# Reading a designed interface, mutation by mutation

The target is an anti-sigma factor antagonist from the Bacteroidota/Chlorobiota group, possibly one domain of a longer protein. Proteins of this family help control transcription by binding anti-sigma factors. The binder is a minibinder of 69 residues.

Target sequence: MNEKLQILKERTEDVEIIFVGGILDAHTAPILENSIKETIENGIVRIIFNLKDLEYISSAGLGVFMAFIEEIRNKNGDFKFAEMKEKIYSIFELLGFHLIFDILKSNDEAINYFKNNYLKKNEW

Starting binder sequence: MFIDFKGLTEEELEKLIEHARENIRILAELEASDNPDPAFLRDLEAEKAFLEEQVEDLEAELARKRRAR

Predicted structure:
């Protein structure tokens, strides 16, 4: 099996953690798209993308996450990012995505954000 | 492959536009510095052009949302 992108999923309560590893580009983007569609079809709209093993992401790869924002939000859900490498974070930062998405240090931190209605970030 | 910004709010779009414009200003200042390396300048120009295209896409979506509301 010679897959450039690896997808693993873990379910905890009403949150699904999708681990995305390897190379996310135009050729592998459909793999992640199908995985997200499956999660949503199963009724899960609270998603953590764990990017600890993600080595490369293109604009087409970033587009996958952006393609689902409207649907997820319309279903009163959200997605968050966890554990991304510094080089991946720099790409998010270049585009300003760090200003509009929760990018967290661990899955536990991201899960806690979903559990708490006390949203202290950006609410003063 | 273009990034689709339809799911973002007007406030989010405005944040991304302001961020990209600030980065464009920073890159323009680096281009004007005393660094004569042509390869470095080409990389700055390419990154700036990419951000300018992003701003165009973000502004188009923001205008669309304002017109719809």
């Amino acid at each position: 099996m010679n897959e450039k992108l690896q997808i693993l999923k873990e379910r905890t309560e009403d949150v699904e953690i999708i681990f995305v590893g390897g190379i996310l580009d135009a050729h592998t983007a459909p793999i992640l798209e199908n995985s997200i569609k499956e999660t949503i079809e199963n009724g899960i709209v609270r998603i953590i993308f764990n990017l600890k093993d993600l080595e490369y992401i293109s604009s087409a790869g970033l587009g996958v996450f952006m393609a689902f924002i409207e649907e997820i939000r319309n279903k009163n859900g959200d997605f968050k990012f966890a554990e991304m490498k510094e080089k991946i974070y720099s790409i998010f930062e270049l585009l300003g995505f760090h200003l509009i998405f929760d990018i967290l240090k661990s899955n536990d931190e991201a899960i806690n954000y979903f559990k708490n209605n006390y949203l202290k970030k950006n609410e003063w | 492959m273009f990034i689709d910004f339809k799911g973002l709010t007007e406030e989010e779009l405005e944040k991304l536009i302001e961020h990209a414009r600030e980065n464009i200003r920073i890159l323009a200042e680096l281009e004007a510095s005393d660094n004569p390396d042509p390869a470095f300048l080409r990389d700055l120009e390419a990154e700036k052009a990419f951000l300018e295209e992003q701003v165009e896409d973000l502004e188009a979506e923001l205008a669309r949302k304002r017109r719809a509301r």

The site on the target is built mainly from two helical stretches. One runs from S59 to R73 and offers greasy side chains (L62, M66, I69) beside charged ones (E70, R73). The other runs from E93 to I100, with a short break at G96, and offers L94, L95, F97, L99 and I100. The binder meets them with its opening loop and two helices.

The structures are models, and each verdict on binding is a prediction drawn from a score of the modelled interface, not a measurement. Each mutant is built from the best design so far and compared with it. Try answering each question before reading on.

## 1. D4M/F50V

Q: D4 sits in the binder's opening loop and only grazes the target's M66. F50, on helix 2, packs against the target's L95. Would you keep the D4M/F50V mutant or drop it?

A: Drop it; binding is predicted to suffer, and the starting design remains the best so far. M4 touches M66 as lightly as D4 did, while V50 makes only slight contact with L95. A likely reason is size: valine is smaller than phenylalanine and has no ring to lay against the leucine.

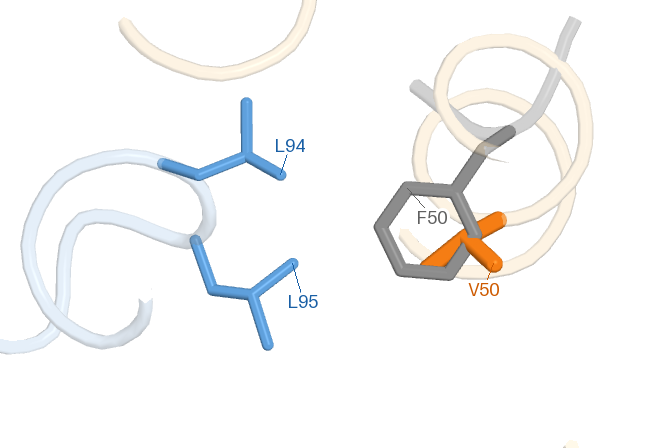
Close-up of F50V, with the old side chain in gray, the new one in orange and the target's L94 and L95 in blue. The close-ups each come from a single predicted structure, whose polar contacts are dashed; the description keeps to bonds found in a majority of the models.

## 2. L8Y/E12K

Q: L8, at the end of the loop, packs on the target's M66 and I100. E12, on helix 1, forms a salt bridge with the target's R73 and also packs on I100. Would you expect L8Y/E12K to help this binder engage the target?

A: No, it is predicted to hinder engagement badly, so the best design so far is unchanged. The model gives no trustworthy placement for this mutant, so its new contacts cannot be read. One plausible factor is charge: K12 would put a positive side chain where a negative one had faced R73. The two mutations are not separated here.

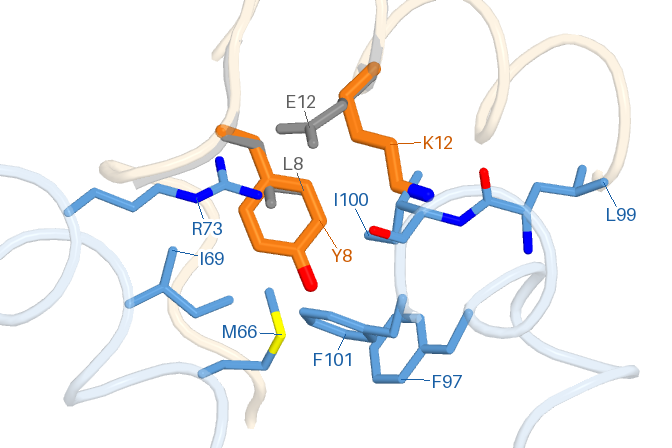
Close-up of L8Y and E12K laid onto the earlier design's pose, near the target's M66, I69, R73, F97, L99, I100 and F101.

## 3. F2D/F5Y

Q: F2, near the start of the loop, has no steady contact with the target. F5, three residues on, packs on the target's M66 and F97. What would you expect F2D/F5Y to do to the strength of binding, if anything?

A: Probably strengthen it; the prediction is plainly better, and this mutant becomes the best design so far. D2 now hydrogen-bonds to the target's S59 and packs on S59 and A60. Y5 keeps the contacts F5 had. The new polar contact at D2 may explain the gain, since aspartate pairs well with a serine, but F5Y came along and its share is unknown.

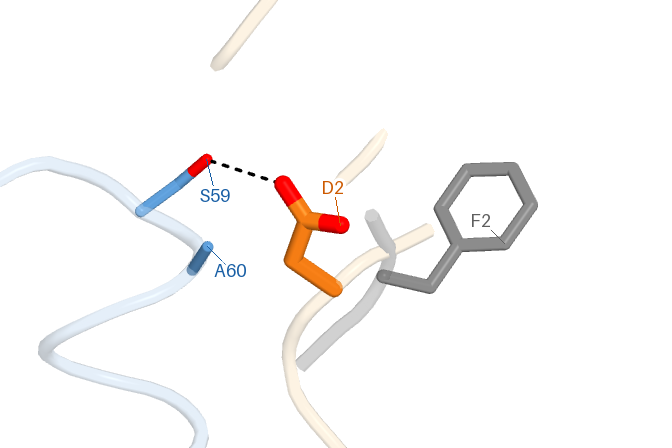
Close-up of F2D, with the target's S59 and A60.

## 4. L8A/Q54I

Q: In the best design so far, L8 packs on the target's M66, I69 and I100. Q54, on helix 2, packs on L95 and its side chain hydrogen-bonds to L95's backbone. Is it true that L8A/Q54I would leave binding to the target unaffected?

A: No, predicted binding drops a long way, and the mutant is not carried forward. A8 only brushes M66 and R73, I54 keeps the packing on L95 but not the hydrogen bond, and D2 loses its contacts with S59 and A60. Alanine is probably too small to fill leucine's place, though Q54I may contribute.

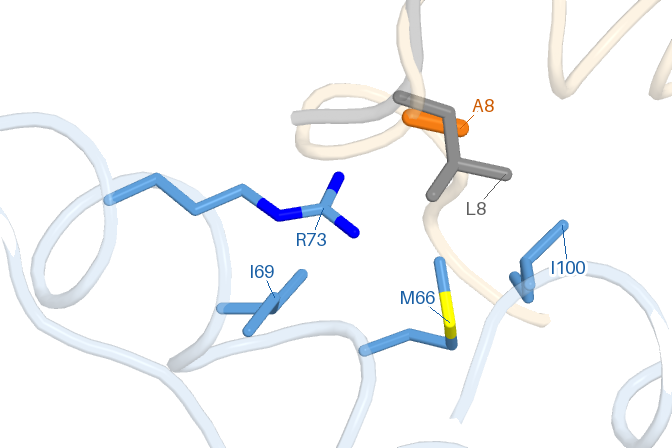
Close-up of L8A, with the target's M66, I69, R73 and I100.

## 5. I3R/K6R

Q: I3, in the loop, packs among the target's L62, M66 and F97. K6, in the same loop, lies against the target's E70. Does I3R/K6R affect how the binder binds the target?

A: It seems to: binding is predicted to weaken severely, and the best design so far stands. R6 gains a salt bridge with E70, yet R3 finds no steady contact and D2 loses its hold on S59 and A60. The likeliest problem is R3, a charged side chain offered to a greasy patch, although the two mutations were made together.

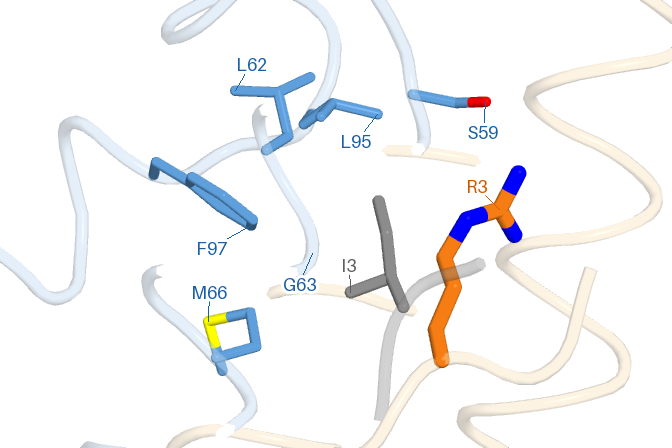
Close-up of I3R, with the target's S59, L62, G63, M66, L95 and F97.

## 6. Y5S/L8H

Q: Y5 packs on the target's M66 and F97, and L8 on M66, I69 and I100. Would you keep the Y5S/L8H mutant or drop it?

A: Drop it; binding is predicted to suffer heavily, and the best design so far holds its place. The mutant has no reliable modelled placement, so what S5 and H8 touch is unknown. Both mutations swap a large side chain that packs on greasy residues for a more polar one, which probably costs packing, but the loss cannot be divided between them.

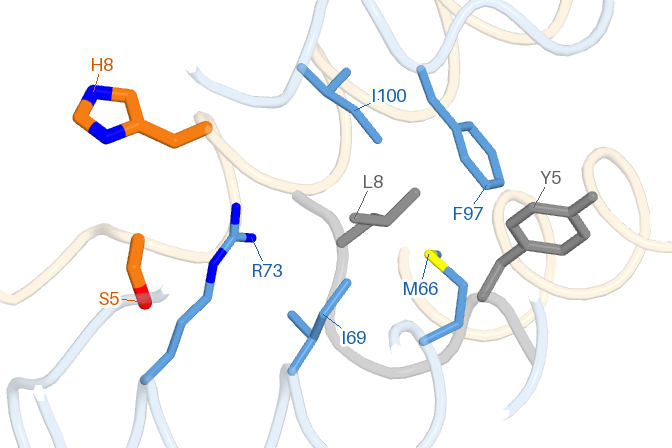
Close-up of L8H and Y5S laid onto the earlier design's pose, with the target's M66, I69, R73, F97 and I100.

## 7. D2E/H19W

Q: D2 hydrogen-bonds to the target's S59 and packs on S59 and A60. H19, on helix 1, hydrogen-bonds through its side chain to the backbone of E93 and packs on G96 and L99. Would you expect D2E/H19W to help this binder engage the target?

A: No, predicted engagement seems about the same, so the best design so far is kept. E2 repeats every contact of D2, as expected of another acid. W19 keeps the bond to E93's backbone and adds packing on H98. Elsewhere, Q54 loses its hydrogen bond to L95 and I3 its packing on F97.

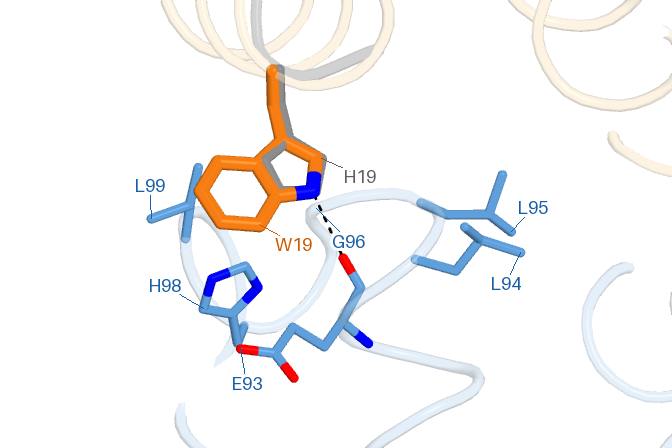
Close-up of H19W, with the target's E93, L94, L95, G96, H98 and L99.

## 8. G7A/E47A

Q: G7, in the loop, hydrogen-bonds through its backbone to the target's R73. E47, on helix 2, packs on the target's L94. What would you expect G7A/E47A to do to the strength of binding?

A: Probably weaken it; the prediction is worse, and the mutant is set aside. A7 keeps the backbone bond to R73 and even gains packing on I69 and E70. Against that, A47 has no steady contact, Y5 loses M66 and K6 loses E70. Alanine is probably too short to replace glutamate against L94, but how much G7A matters is unclear.

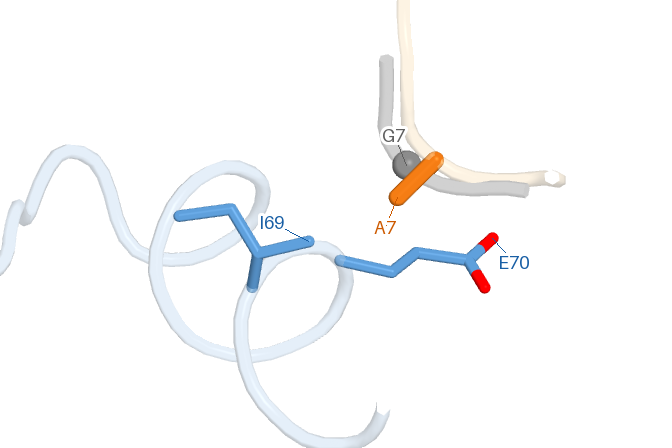
Close-up of G7A, with the target's I69 and E70.

## 9. K6F/E47P

Q: K6 packs on the target's E70 and E47 on its L94. Is it true that K6F/E47P would leave binding unaffected?

A: No, binding is predicted to drop, and the best design so far is unchanged. F6 still packs on E70, while P47 loses steady contact with L94. Proline also tends to disturb a helix, which may hurt at position 47; equally, F6 gives up a positive charge beside a negative residue. The two effects are not separated.

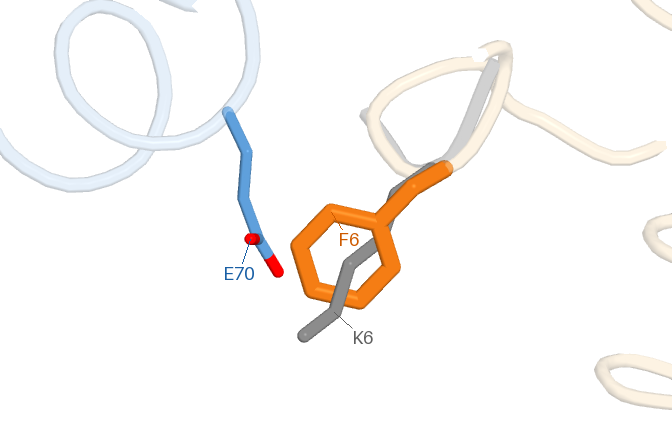
Close-up of K6F, with the target's E70.

## 10. D2S/L16F

Q: D2 holds the target's S59 and A60. L16, on helix 1, packs on the target's G96 and I100. Does D2S/L16F affect how the binder binds the target?

A: It seems to: predicted binding weakens greatly, and the mutant is dropped. S2 has no steady contact. F16 touches more than L16 did, adding L95 and F97, but Y5 loses both M66 and F97, and L51 on helix 2 loses L94. The larger ring may crowd its neighbors, and serine lacks aspartate's charge; either could matter.

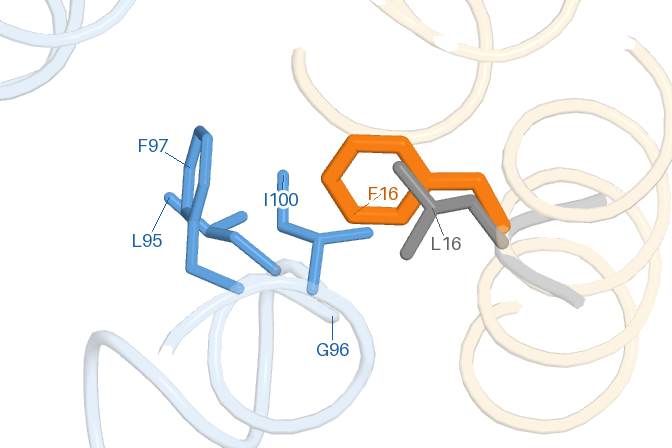
Close-up of L16F, with the target's L95, G96, F97 and I100.

## 11. L8D/Q54N

Q: L8 packs on the target's M66, I69 and I100, and Q54 packs on L95 and hydrogen-bonds to its backbone. Would you keep the L8D/Q54N mutant or drop it?

A: Drop it; binding is predicted to suffer badly, leaving the best design so far in place. No dependable placement is modelled, so the new contacts stay unknown. A charged aspartate is probably a poor match for the greasy residues around position 8. Q54N may add to the loss.

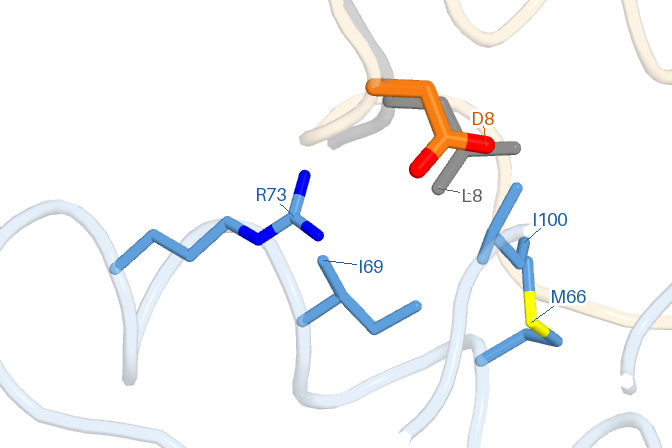
Close-up of L8D laid onto the earlier design's pose, with the target's M66, I69, R73 and I100.

## 12. A20M/P36A

Q: A20, on helix 1, and P36, in the loop between the helices, both lack steady contact with the target. Would you expect A20M/P36A to help this binder engage the target?

A: Yes, it is predicted to help plainly, and this mutant becomes the best design so far. M20 now packs on the target's L95, and H19 gains H98, while A36 still touches nothing. Q54 loses its contacts with L95, and I3 loses F97. The longer, greasy methionine is a natural suspect for the gain, but P36A was not tested apart from it.

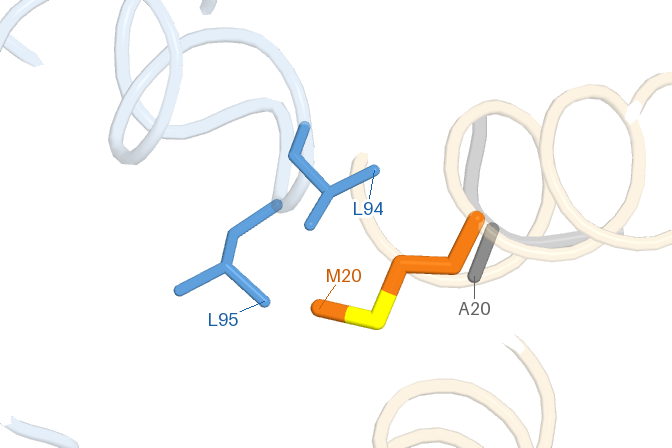
Close-up of A20M, with the target's L94 and L95.

## 13. N23T/E47D

Q: N23, on helix 1, packs on the target's L94 and hydrogen-bonds through its side chain to L94's backbone. E47 packs on L94 from helix 2. What would you expect N23T/E47D to do to the strength of binding?

A: Probably nothing; the prediction is about the same, and the best design so far stays. T23 and D47 now only graze L94, and H19 exchanges its packing on H98 for a hydrogen bond to G96's backbone. That new bond may offset some of the lost contact.

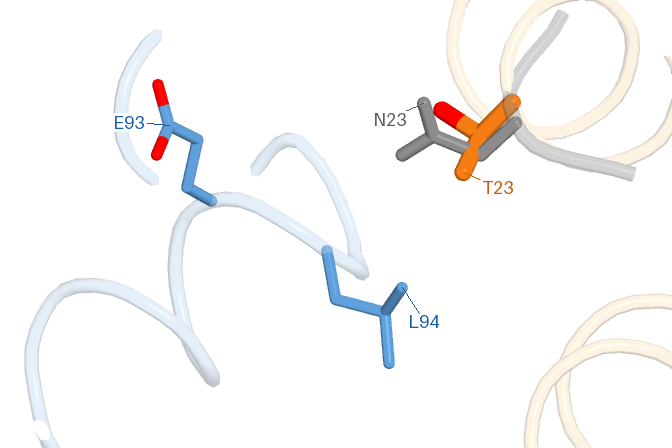
Close-up of N23T, with the target's E93 and L94.

## 14. D4G/L16A

Q: D4 just grazes the target's M66, while L16 packs on G96, F97 and I100. Is it true that D4G/L16A would leave binding unaffected?

A: No, predicted binding falls far, and the mutant is not kept. G4 grazes M66 just as D4 did. A16 keeps only a slight touch on L95, and Y5 loses M66. Alanine probably leaves a gap where leucine had filled space, though D4G cannot be ruled out as a contributor.

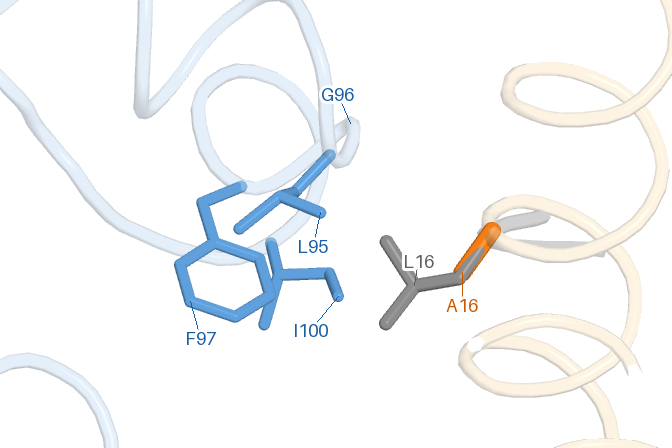
Close-up of L16A, with the target's L95, G96, F97 and I100.

## 15. L27K/P38E

Q: L27, further along helix 1, and P38, at the start of helix 2, have no steady contact with the target. Does L27K/P38E affect how the binder binds the target?

A: It doesn't appear to; predicted binding is about the same, and the best design so far remains. K27 lightly touches L94 and E38 touches nothing. H19 trades H98 for a bond to G96's backbone, and E47 loses its packing on L94. Positions so little engaged probably have little to lose.

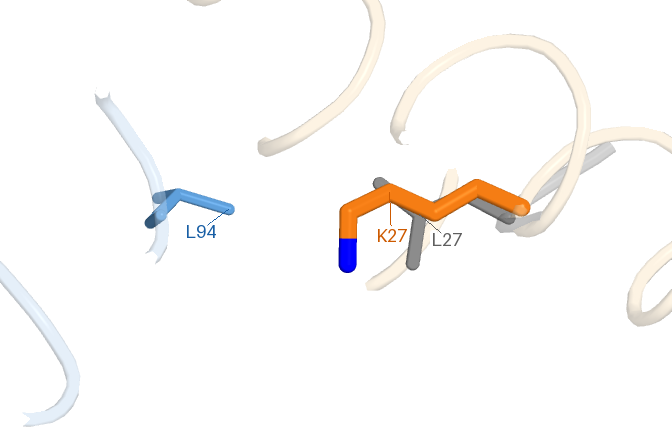
Close-up of L27K, with the target's L94.

## 16. N35L/E47D

Q: N35, in the loop between the helices, has no steady contact with the target, and E47 packs on L94. Would you keep the N35L/E47D mutant or drop it?

A: Either way; predicted binding doesn't shift noticeably, so the best design so far is retained. L35 still makes no steady contact, and D47 packs on L94 as E47 did. Aspartate is shorter but carries the same charge, which probably makes this a mild exchange.

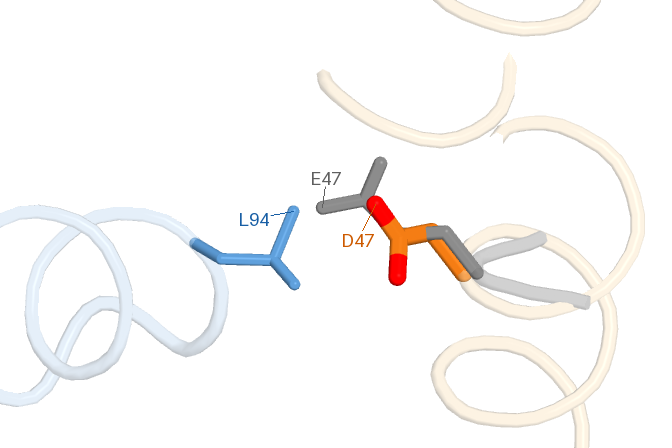
Close-up of E47D, with the target's L94.

## 17. N23T/L27K

Q: N23 packs on L94 and hydrogen-bonds to its backbone; L27 has no steady contact. Would you expect N23T/L27K to help this binder engage the target?

A: No, predicted engagement seems about the same, and the best design so far is unchanged. T23 and K27 both only graze L94, H19 loses H98, and E47 loses L94. In return, K15 packs on I100 and H19 bonds to G96's backbone. These small gains may balance the losses.

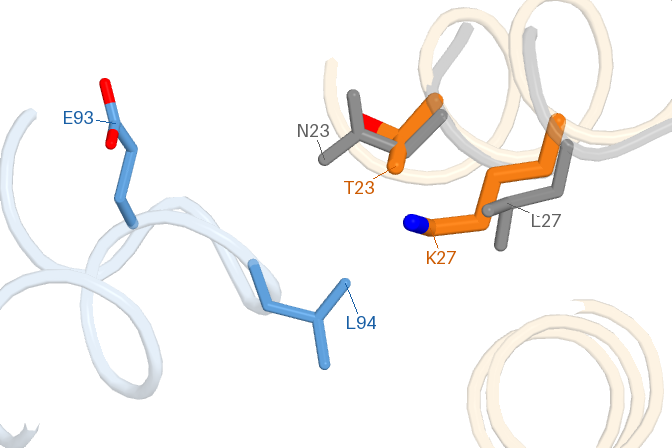
Close-up of N23T and L27K, with the target's E93 and L94.

## The best design

The overall best is the A20M/P36A mutant, which also carries F2D/F5Y. It is predicted to bind far better than the starting design, with a confidently modelled interface.

Final binder sequence: MDIDYKGLTEEELEKLIEHMRENIRILAELEASDNADPAFLRDLEAEKAFLEEQVEDLEAELARKRRAR

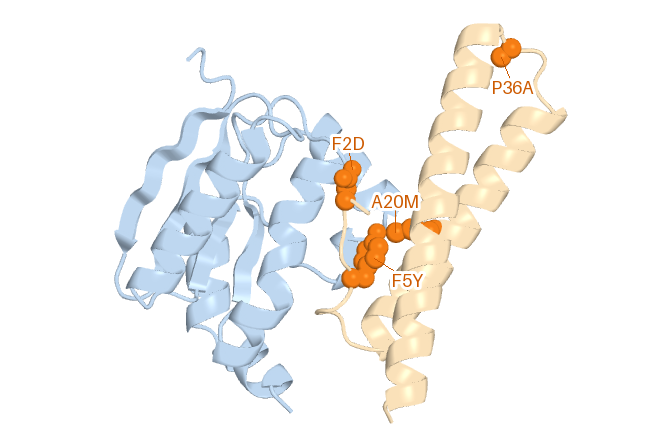
The whole final complex, target in pale blue and binder in pale orange, with the side chains that differ from the start as orange spheres.

## What this target wants from a binder

The predictions favor a greasy core. At position 8, leucine packs on the target's M66, I69 and I100, and its replacements by tyrosine, alanine, histidine and aspartate all come out far worse, though always with a partner mutation. Position 16 also favors leucine: alanine and phenylalanine both fare far worse in pairs, suggesting a side chain neither too small nor too large. Isoleucine at 3 and an aromatic at 5 suit the patch around M66, and phenylalanine at 50 looks better than valine against L95. Methionine at 20 is promising there too, with its own share of the gain untested.

Around that core, polar side chains need the right partner. An acid at 2 suits S59, glutamate at 12 answers R73, and a positive residue at 6 sits sensibly beside E70. At 19, histidine or tryptophan can bond to E93's backbone.

The edge near L94 looks more forgiving. Threonine at 23, lysine at 27 and aspartate at 47 leave predictions about the same, although alanine or proline at 47 appears in worse pairs.

What to avoid, on these predictions, is charge pointed at the greasy patch, trimming of the core leucines, and a positive charge facing R73. Extra contacts alone are a poor guide: phenylalanine at 16 gains several in a mutant that still fares far worse.